# Mutating a nanobody against a plant invertase/pectin methylesterase inhibitor

The target is a plant invertase/pectin methylesterase inhibitor from Mesangiospermae.

Target sequence: MKGRLLKLSLMVLMNLVLYMASTAESTITKGSNQNSINFIKSSCRATRYPDVCVQTLLGYANMINENEQKLAIVALTVSISRTQSSASFMKKFSKVKGIKPREYSAVQDCKANMDSSVDRLNKSVKELGLLGKAKGEDLVWHINNVQTWVSAALTDQNTCVDNFSSPHMDQNLKAAIGAKVVGVSQVTSNALALVNNFASKHR

Starting nanobody, numbered sequentially rather than by an antibody scheme: EVQLVESGGGVVQPGGSLRLSCVASRINVRYAITAWYRQTPGNQRDWLATIFAMDVTWYADSVKGRFTVSRDNAKNTVYLQMNSLRPEDTALYYCRDMIDDYWGQGTLVTVSS

Predicted structure:
């Protein structure tokens, strides 16, 4: 029972440890180290929707590489994509046969709010990209523009959310569009929090 | 579902150039986040370049200055221009939609004498 069986048990245990270490390494680190992942998780804890923040941003950990400006750019760009997708979704609903005039108007107003929000978020991403060469008063000016435009974009999105809170709205339309826009608003709210954190550290 | 089709790979001599294409369907590349990766046998896929909204572009240090990512919204296509190619650039090249996490099938680039 002794030396050979003990040796075999140790070999099996050692192979299991190597296997577990290998599988743990391969689950989340496609070119990313643990510090990059921890940076995303830590930054997201300060947002209003931390789970949405992590879910949205974790796949970019390698590209962000612990850079707060890059984190803000990614967060804003995801917000742009989700906001534009919601506007496209609403366009399809406005073509549904049998849509009532009040419902059509609410969908069109919300789509206009989402289009305006995309425009403001686009300006924010462009402006944030200019910070690499800005200093002093110019830096403050660019950061203030970004904060203002992202805040205005979030307001536009929340106006759409509020419009679908009306009791006159069809419950299926309210559920479909309301849920979509709440998700977009959460992503943008998190992006604003990350912009504000960046801004507080670079004034 | 989202489809991404890479093309433009081939055999090229060191110092040469290639332009890869990633044609997308069921996403609008204007508002998407599109990244290029490459993979050698036995290794994980390495990130190379990403194009964001408003043509914001980021590059891995290993390709910065040699590779350029761009897009043509009218053709719904993202490009990777690869210049000053080296033997170590030999790999299978993929485009990826980062929003919905879709990959293309890859296009092979071989840099050899």
């Amino acid at each position: 029972m002794k030396g050979r069986l003990l040796k075999l048990s140790l070999m099996v245990l050692m192979n299991l440890v190597l296997y577990m270490a290998s599988t743990a390494e391969s689950t989340i680190t496609k070119g990313s180290n643990q510090n990059s992942i921890n940076f995303i998780k830590s930054s997201c804890r300060a947002t209003r929707y931390p789970d949405v923040c992590v879910q949205t941003l974790l796949g970019y950990a390698n590209m962000i590489n612990e850079n707060e400006q890059k984190l803000a750019i990614v967060a804003l760009t995801v917000s742009i994509s989700r906001t534009q997708s919601s506007a496209s979704f609403m366009k399809k609903f406005s073509k549904v046969k049998g849509i009532k005039p009040r419902e059509y108007s609410a969908v069109q107003d919300c789509k206009a709010n989402m289009d305006s929000s995309v425009d403001r978020l686009n300006k924010s991403v462009k402006e944030l990209g200019l910070l690499g060469k800005a200093k002093g008063e110019d830096l403050v000016w660019h950061i203030n523009n970004v904060q203002t435009w992202v805040s205005a974009a979030l307001t536009d999105q929340n106006t759409c959310v509020d419009n679908f809170s009306s009791p006159h709205m069809d419950q299926n339309l309210k559920a479909a569009i309301g849920a979509k826009v709440v998700g977009v608003s959460q992503v943008t709210s998190n992006a604003l929090a990350l912009v504000n954190n960046f801004a507080s550290k670079h004034r | 579902e989202v489809q991404l089709v890479e093309s433009g790979g081939g055999v090229v001599q060191p110092g040469g150039s290639l332009r890869l294409s990633c044609v997308a369907s069921r996403i609008n590349v204007r508002y998407a986040i599109t990244a290029w990766y490459r993979q050698t046998p036995g290794n994980q896929r390495d990130w190379l370049a990403t194009i964001f909204a408003m043509d914001v572009t980021w590059y891995a240090d290993s390709v910065k200055g040699r590779f350029t990512v761009s897009r043509d919204n009218a053709k719904n296509t993202v490009y990777l221009q690869m210049n000053s190619l080296r033997p170590e650039d030999t790999a299978l090249y993929y485009c990826r939609d980062m929003i919905d996490d879709y990959w293309g099938q890859g296009t092979l680039v071989t840099v050899s004498s």

All structures and binding outcomes here are computed predictions, and none has been measured.

## Round 1: Tyr31Lys

Problem: The binder's Tyr31, in CDR1, rests against the target's Ile80, Gln84 and Val118. What does Tyr31Lys do?

Solution: Predicted binding is reduced, so tyrosine stays. The pose shifts, and lysine keeps Gln84 while hydrogen bonding to the target's Ser88 and, through its backbone, Ser81. The new bonds probably cannot repay the lost hydrophobic contacts, including one between binder Ile99 and target Val78.

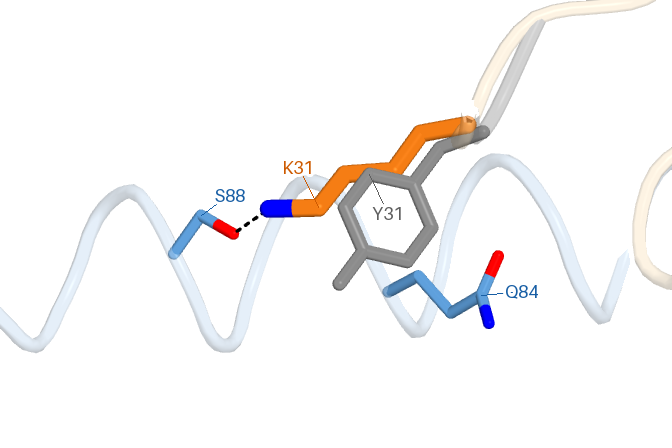
Tyr31Lys near Gln84 and Ser88, with the old binder overlaid on the new pose, the old side chain gray, the new one orange and target residues blue. In every panel, a dashed line is a polar contact in that particular model; only those that persist from model to model count as bonds in the text.

## Round 2: Ala32Arg

Problem: Next in the binder's CDR1, Ala32 has no consistent contact with the target. Does Ala32Arg matter?

Solution: The modelled interaction gets stronger, and Arg32 joins the working design. It only grazes the target's Ser81, so the contacts do not explain the gain.

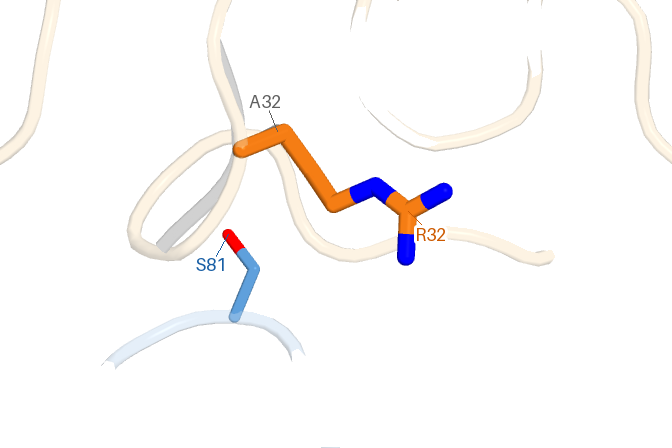
Ala32Arg near the target's Ser81, with the old binder overlaid on the new pose.

## Round 3: Trp58Asp

Problem: In CDR2, the binder's Trp58 covers the target's Met63, Lys70, Ile73 and Val74. How does Trp58Asp fare?

Solution: It is predicted to impair binding severely and is dropped. Aspartate forms a salt bridge with Lys70 but leaves the hydrophobic residues, and the binder's framework loses contacts with target Thr29 and Lys30. Covering this greasy patch seems to matter more than pairing a charge.

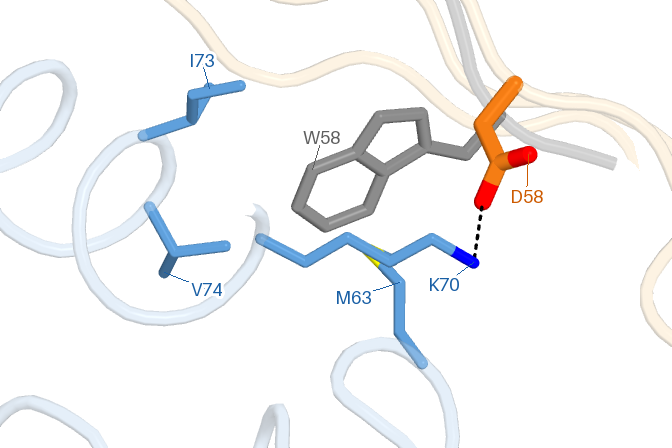
Trp58Asp with the target's Met63, Lys70, Ile73 and Val74.

## Round 4: Ile33Pro

Problem: The binder's Ile33, in CDR1, lies against the target's Tyr60 and Thr77. What follows from Ile33Pro?

Solution: Predicted binding falls, and isoleucine is kept. Proline only brushes Tyr60, Thr77 and nearby Ser81. Its compact ring probably fills the space less well, and it also constrains the backbone.

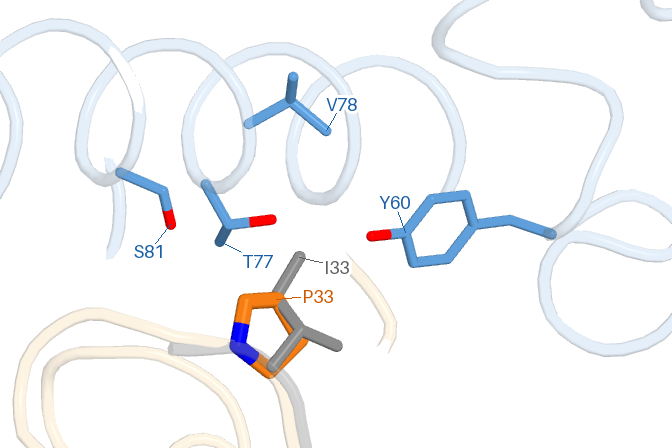
Ile33Pro with the target's Tyr60, Thr77, Val78 and Ser81.

## Round 5: Ala53Leu

Problem: Ala53, in the binder's CDR2, lightly touches the target's Thr77, Ile80, Asn122 and Val125. What is the effect of Ala53Leu?

Solution: The modelled interaction gets weaker, so alanine remains. Leucine reaches Ile80, but the pose shifts, and binder Tyr37 and Arg45 lose their contacts with target Thr29 and Lys30, respectively. The extra bulk may push the nanobody out of position.

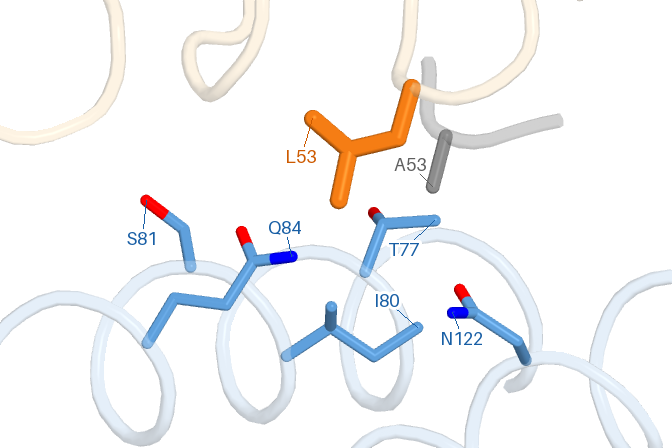
Ala53Leu among the target's Thr77, Ile80, Ser81, Gln84 and Asn122.

## Round 6: Trp58Phe

Problem: The binder's Trp58 still spans the target's Met63, Lys70, Ile73 and Val74. What happens with Trp58Phe?

Solution: Predicted binding is improved, and Phe58 is carried forward alongside Arg32. Phenylalanine touches the same residues, preserving the hydrophobic cover that aspartate gave up. Its smaller ring may fit more comfortably, though the contacts alone do not show why it wins.

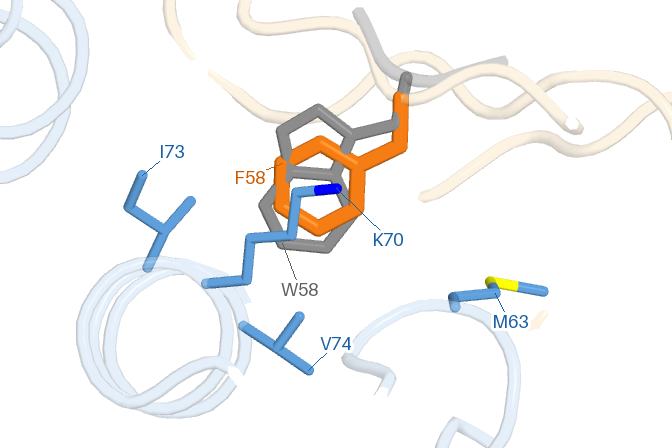
Trp58Phe with the target's Met63, Lys70, Ile73 and Val74.

## Round 7: Val56Pro

Problem: The binder's Val56, in CDR2, just reaches the target's Ile73 and Val125. How does the design respond to Val56Pro?

Solution: Predicted binding drops sharply, and valine stays. The variant cannot be placed reliably on the target. Proline restricts the backbone and lacks an amide hydrogen, so it may distort a loop whose other residues make important contacts.

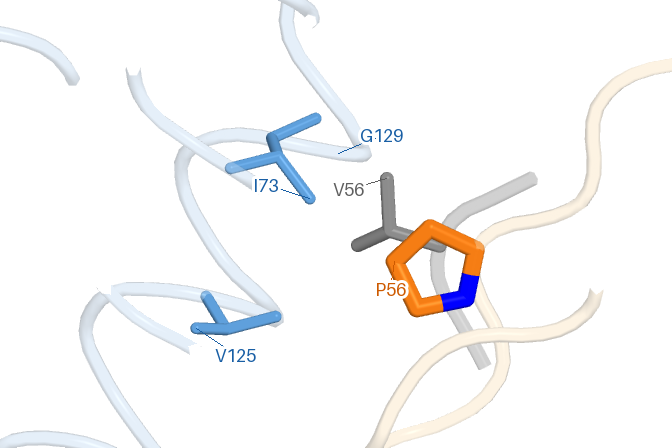
Val56Pro near the target's Ile73, Val125 and Gly129.

## Round 8: Ile33Tyr

Problem: The binder's Ile33 contacts the target's Tyr60 and Thr77. What does Ile33Tyr change?

Solution: The modelled interaction gets much weaker, and the mutation is discarded. Tyrosine touches Thr77 and hydrogen bonds to its backbone, but loses Tyr60. The pose shifts, costing binder Tyr31 its backbone bond to target Ser81 and the framework some contact with target Thr29. The ring probably does not fit the space isoleucine occupies.

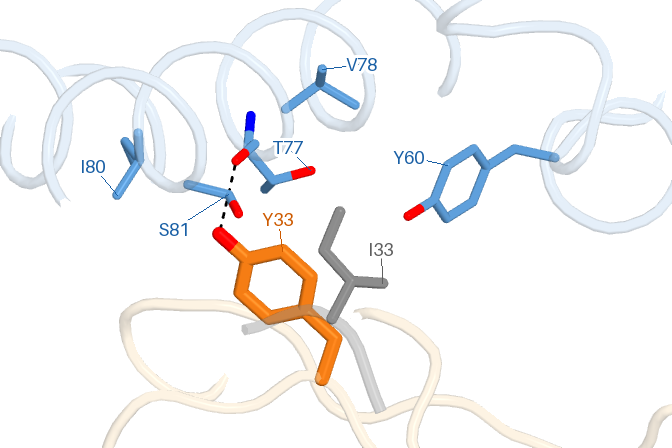
Ile33Tyr with the target's Tyr60, Thr77, Val78, Ile80 and Ser81.

## Round 9: Tyr31Val

Problem: In the working design, Tyr31 leans on the target's Gln84 and makes a backbone hydrogen bond to its Ser81. Where does Tyr31Val lead?

Solution: Valine is predicted to impair binding and is not adopted. Both interactions survive, though binder Arg45 loses contact with target Thr29. With lysine also falling short, the broad aromatic ring may be what helps, but the local contacts do not settle this.

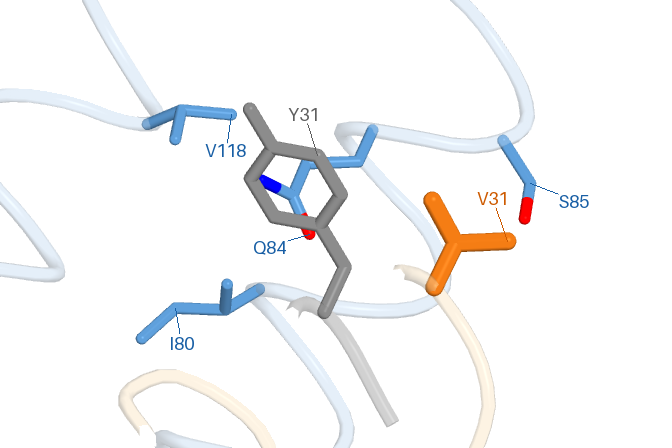
Tyr31Val with the target's Ile80, Gln84, Ser85 and Val118.

## Round 10: Met54Leu

Problem: The binder's Met54, in CDR2, sits against the target's Asn122, Val125 and Lys126. Does Met54Leu make a difference?

Solution: Predicted binding is reduced, so methionine is retained. Leucine keeps the same partners, and binder Phe52 and Ala53 even gain target Tyr60 and Ile80, respectively. The contacts leave the loss unexplained, although flexible, unbranched methionine may follow this surface better.

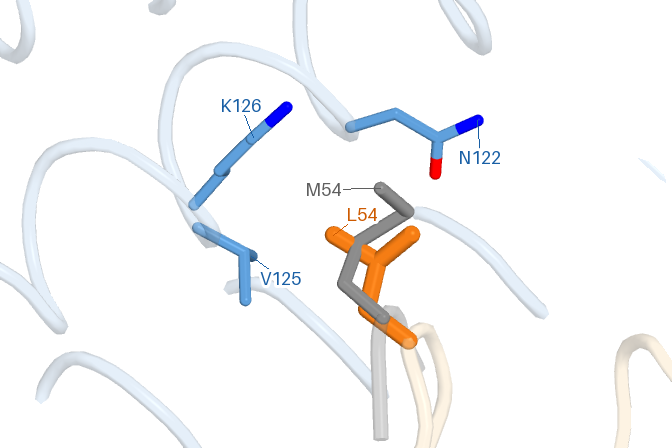
Met54Leu with the target's Asn122, Val125 and Lys126.

## Round 11: Phe58Glu

Problem: The binder's Phe58 now covers the target's Met63, Lys70, Ile73 and Val74. What comes of Phe58Glu?

Solution: The modelled interaction weakens greatly, and phenylalanine stays. Glutamate touches Lys70 and forms a salt bridge with it, but gives up the rest of the patch. The pose shifts, and framework contacts with target Thr29 disappear. As with aspartate, a charge pair seems a poor substitute for an aromatic face.

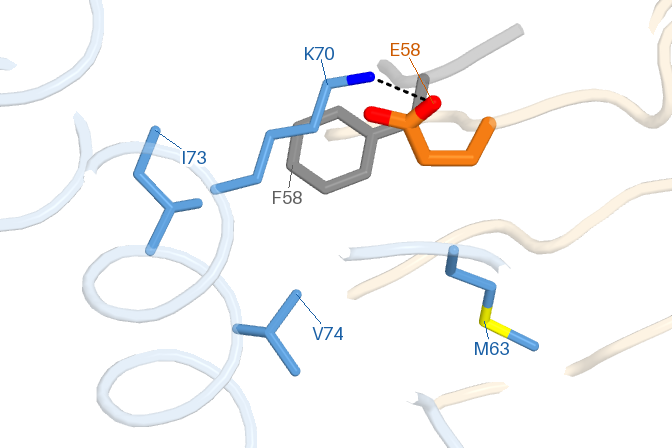
Phe58Glu with the target's Met63, Lys70, Ile73 and Val74.

## Round 12: Arg96Tyr

Problem: Arg96, in the binder's CDR3, makes only glancing contact with the target's Thr29. How does Arg96Tyr turn out?

Solution: Predicted binding declines, leaving arginine in place. Tyrosine finds no lasting partner and the pose shifts. Binder Tyr37 and Arg45 lose target Thr29, and the backbone hydrogen bond between Arg45 and target Lys30 goes too. Arg96 may help indirectly by supporting these framework contacts.

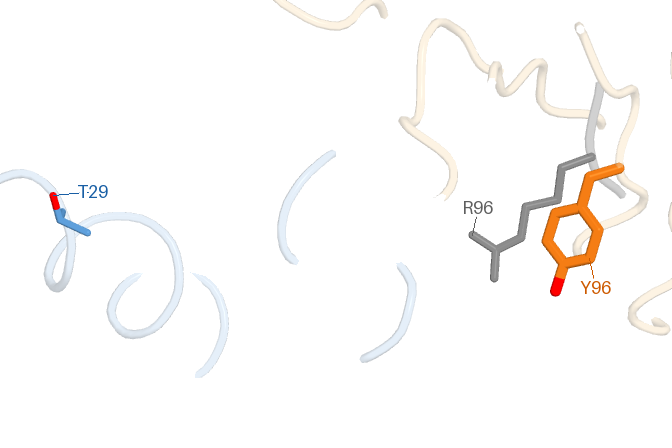
Arg96Tyr near the target's Thr29.

## Round 13: Phe52Ile

Problem: The binder's Phe52, in CDR2, presses against the target's Val74 and Thr77. What does Phe52Ile do?

Solution: It is predicted to impair binding heavily and is set aside. Isoleucine keeps Thr77 but loses Val74, while binder Tyr37, Gln44 and Arg45 all lose target Thr29. Isoleucine branches right beside the backbone, which may be an awkward shape for reaching Val74.

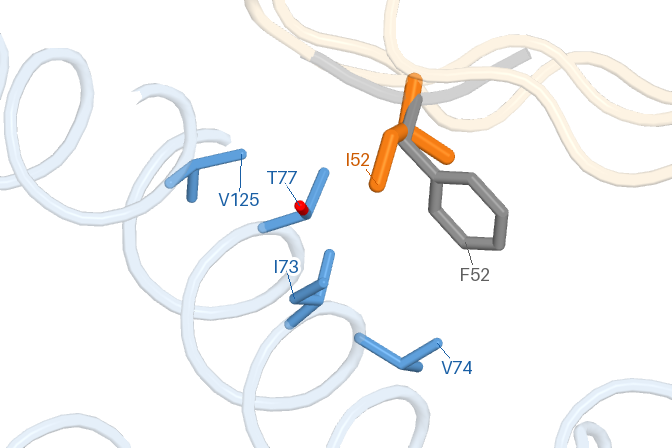
Phe52Ile with the target's Ile73, Val74, Thr77 and Val125.

## Round 14: Ala53Ser

Problem: The binder's Ala53 now rests on the target's Thr77. What is the result of Ala53Ser?

Solution: Predicted binding is essentially unchanged, and the working design keeps alanine. Serine touches target Ile80 instead, and binder Phe52 gains target Tyr60. Set beside the leucine result, this suggests that the position tolerates a small side chain more readily than a bulky one.

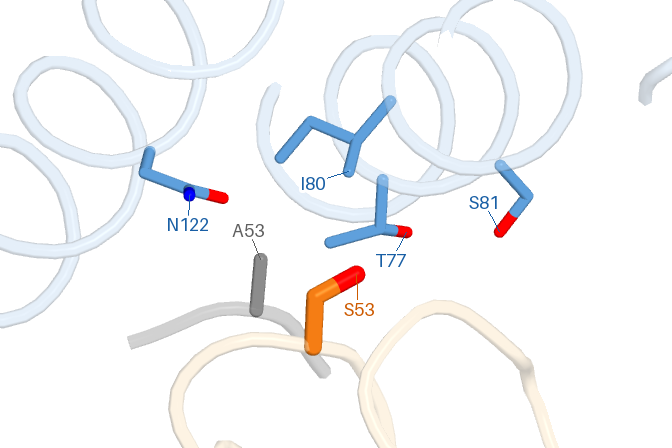
Ala53Ser with the target's Thr77, Ile80, Ser81 and Asn122.

## Round 15: Phe52Asn

Problem: The binder's Phe52 still meets the target's Val74 and Thr77. How does Phe52Asn compare?

Solution: The modelled interaction is far weaker, so the mutation is rejected. No dependable binding arrangement emerges. A polar amide is probably a poor partner for Val74 and the methyl group of Thr77.

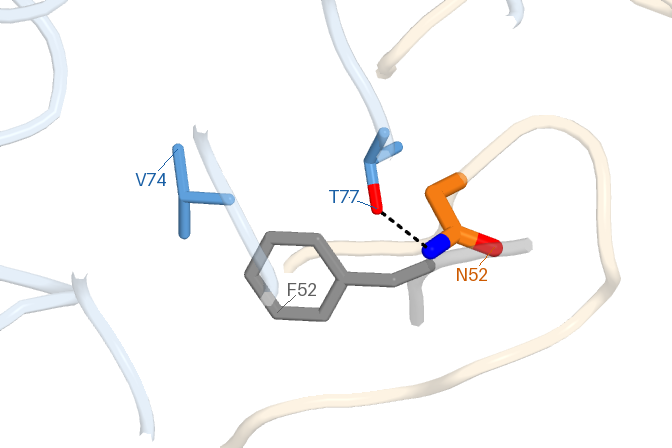
Phe52Asn near the target's Val74 and Thr77.

## Round 16: Ile33Leu

Problem: The binder's Ile33 remains against the target's Tyr60 and Thr77. What happens with its isomer, in Ile33Leu?

Solution: Predicted binding is greatly reduced, and isoleucine stays. The position of the variant on the target is too uncertain to read contacts from. Leucine has the same size but branches farther out, so this result, with those for proline and tyrosine, suggests a need for isoleucine's particular shape.

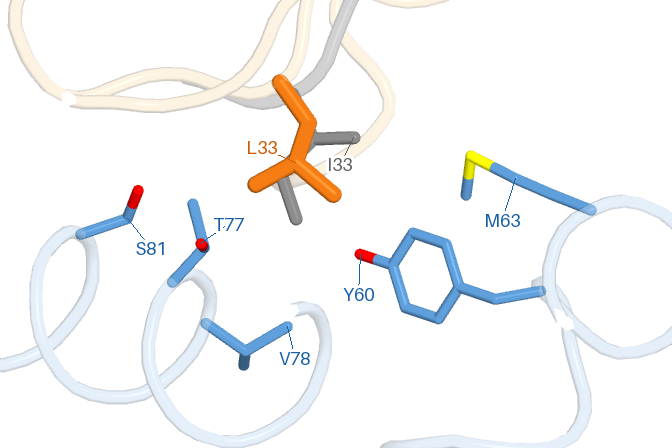
Ile33Leu near the target's Tyr60, Met63, Thr77, Val78 and Ser81.

## Round 17: Phe52Leu

Problem: The ring of the binder's Phe52 touches the target's Val74 and Thr77. What is the effect of Phe52Leu?

Solution: Leucine is predicted to improve binding and enters the working design. It keeps both partners, and neighboring binder Ala53 gains target Val125. Like phenylalanine, leucine is hydrophobic, unlike asparagine, and branches away from the backbone, unlike isoleucine. Its smaller size may let the loop settle closer.

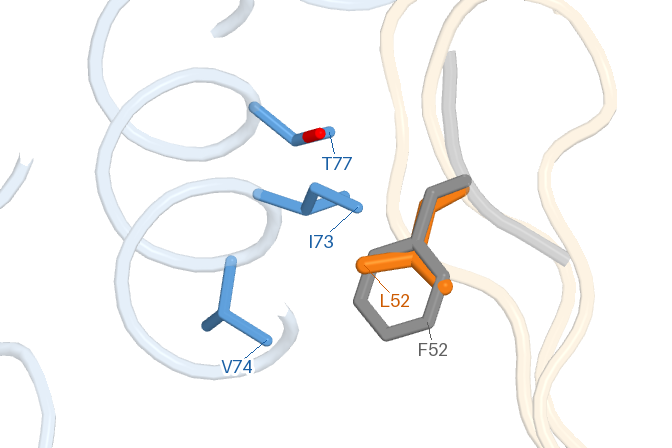
Phe52Leu with the target's Ile73, Val74 and Thr77.

## Round 18: Ile33Tyr

Problem: With Leu52 in place, the binder's Ile33 still contacts the target's Tyr60 and Thr77. How does Ile33Tyr fare in this setting?

Solution: Predicted binding again falls steeply, and the working design stands. This time the variant has no trustworthy placement. A smaller residue at binder position 52 apparently does not make room for tyrosine.

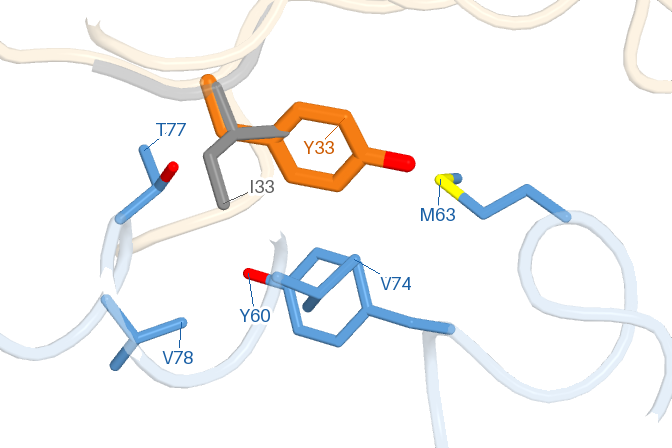
Ile33Tyr near the target's Tyr60, Met63, Val74, Thr77 and Val78, with the variant overlaid on the earlier design's pose.

## The final design

The best design overall carries Ala32Arg/Phe52Leu/Trp58Phe. Its predicted binding is far better than that of the starting nanobody, and its interface is modelled with confidence.

Final sequence: EVQLVESGGGVVQPGGSLRLSCVASRINVRYRITAWYRQTPGNQRDWLATILAMDVTFYADSVKGRFTVSRDNAKNTVYLQMNSLRPEDTALYYCRDMIDDYWGQGTLVTVSS

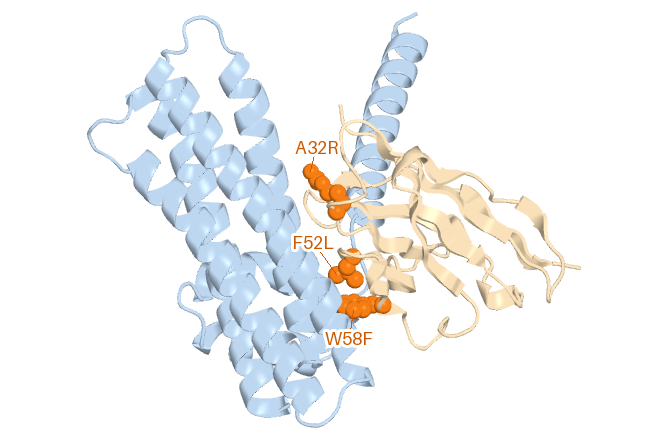
The whole final complex, with the target pale blue, the binder pale orange and the side chains that differ from the start as orange spheres.

## What this target wants from a binder

The predictions favor well-fitted hydrophobic side chains against the target's helices. Binder position 58 wants an aromatic ring, preferably phenylalanine, over target Met63, Lys70, Ile73 and Val74. Position 52 does best with leucine against target Val74 and Thr77, and position 33 with isoleucine against target Tyr60 and Thr77.

Around that core, the predictions favor the binder's Tyr31, Met54 and Val56, a small residue at 53, and arginine at 32 and 96 despite little direct contact. Binder Trp47, Thr50, Met98 and Ile99 also line the interface but were not varied. The framework's Tyr37, Gln44, Arg45 and Trp103 hold the target's Ile28 to Lys30 loop, and many weaker variants lose part of that grip.

The predictions argue against acidic residues at binder position 58, proline at 33 or 56, and added bulk at 33 or 53. They also caution against treating similar side chains as interchangeable: leucine is favored over isoleucine at 52, and the reverse holds at 33.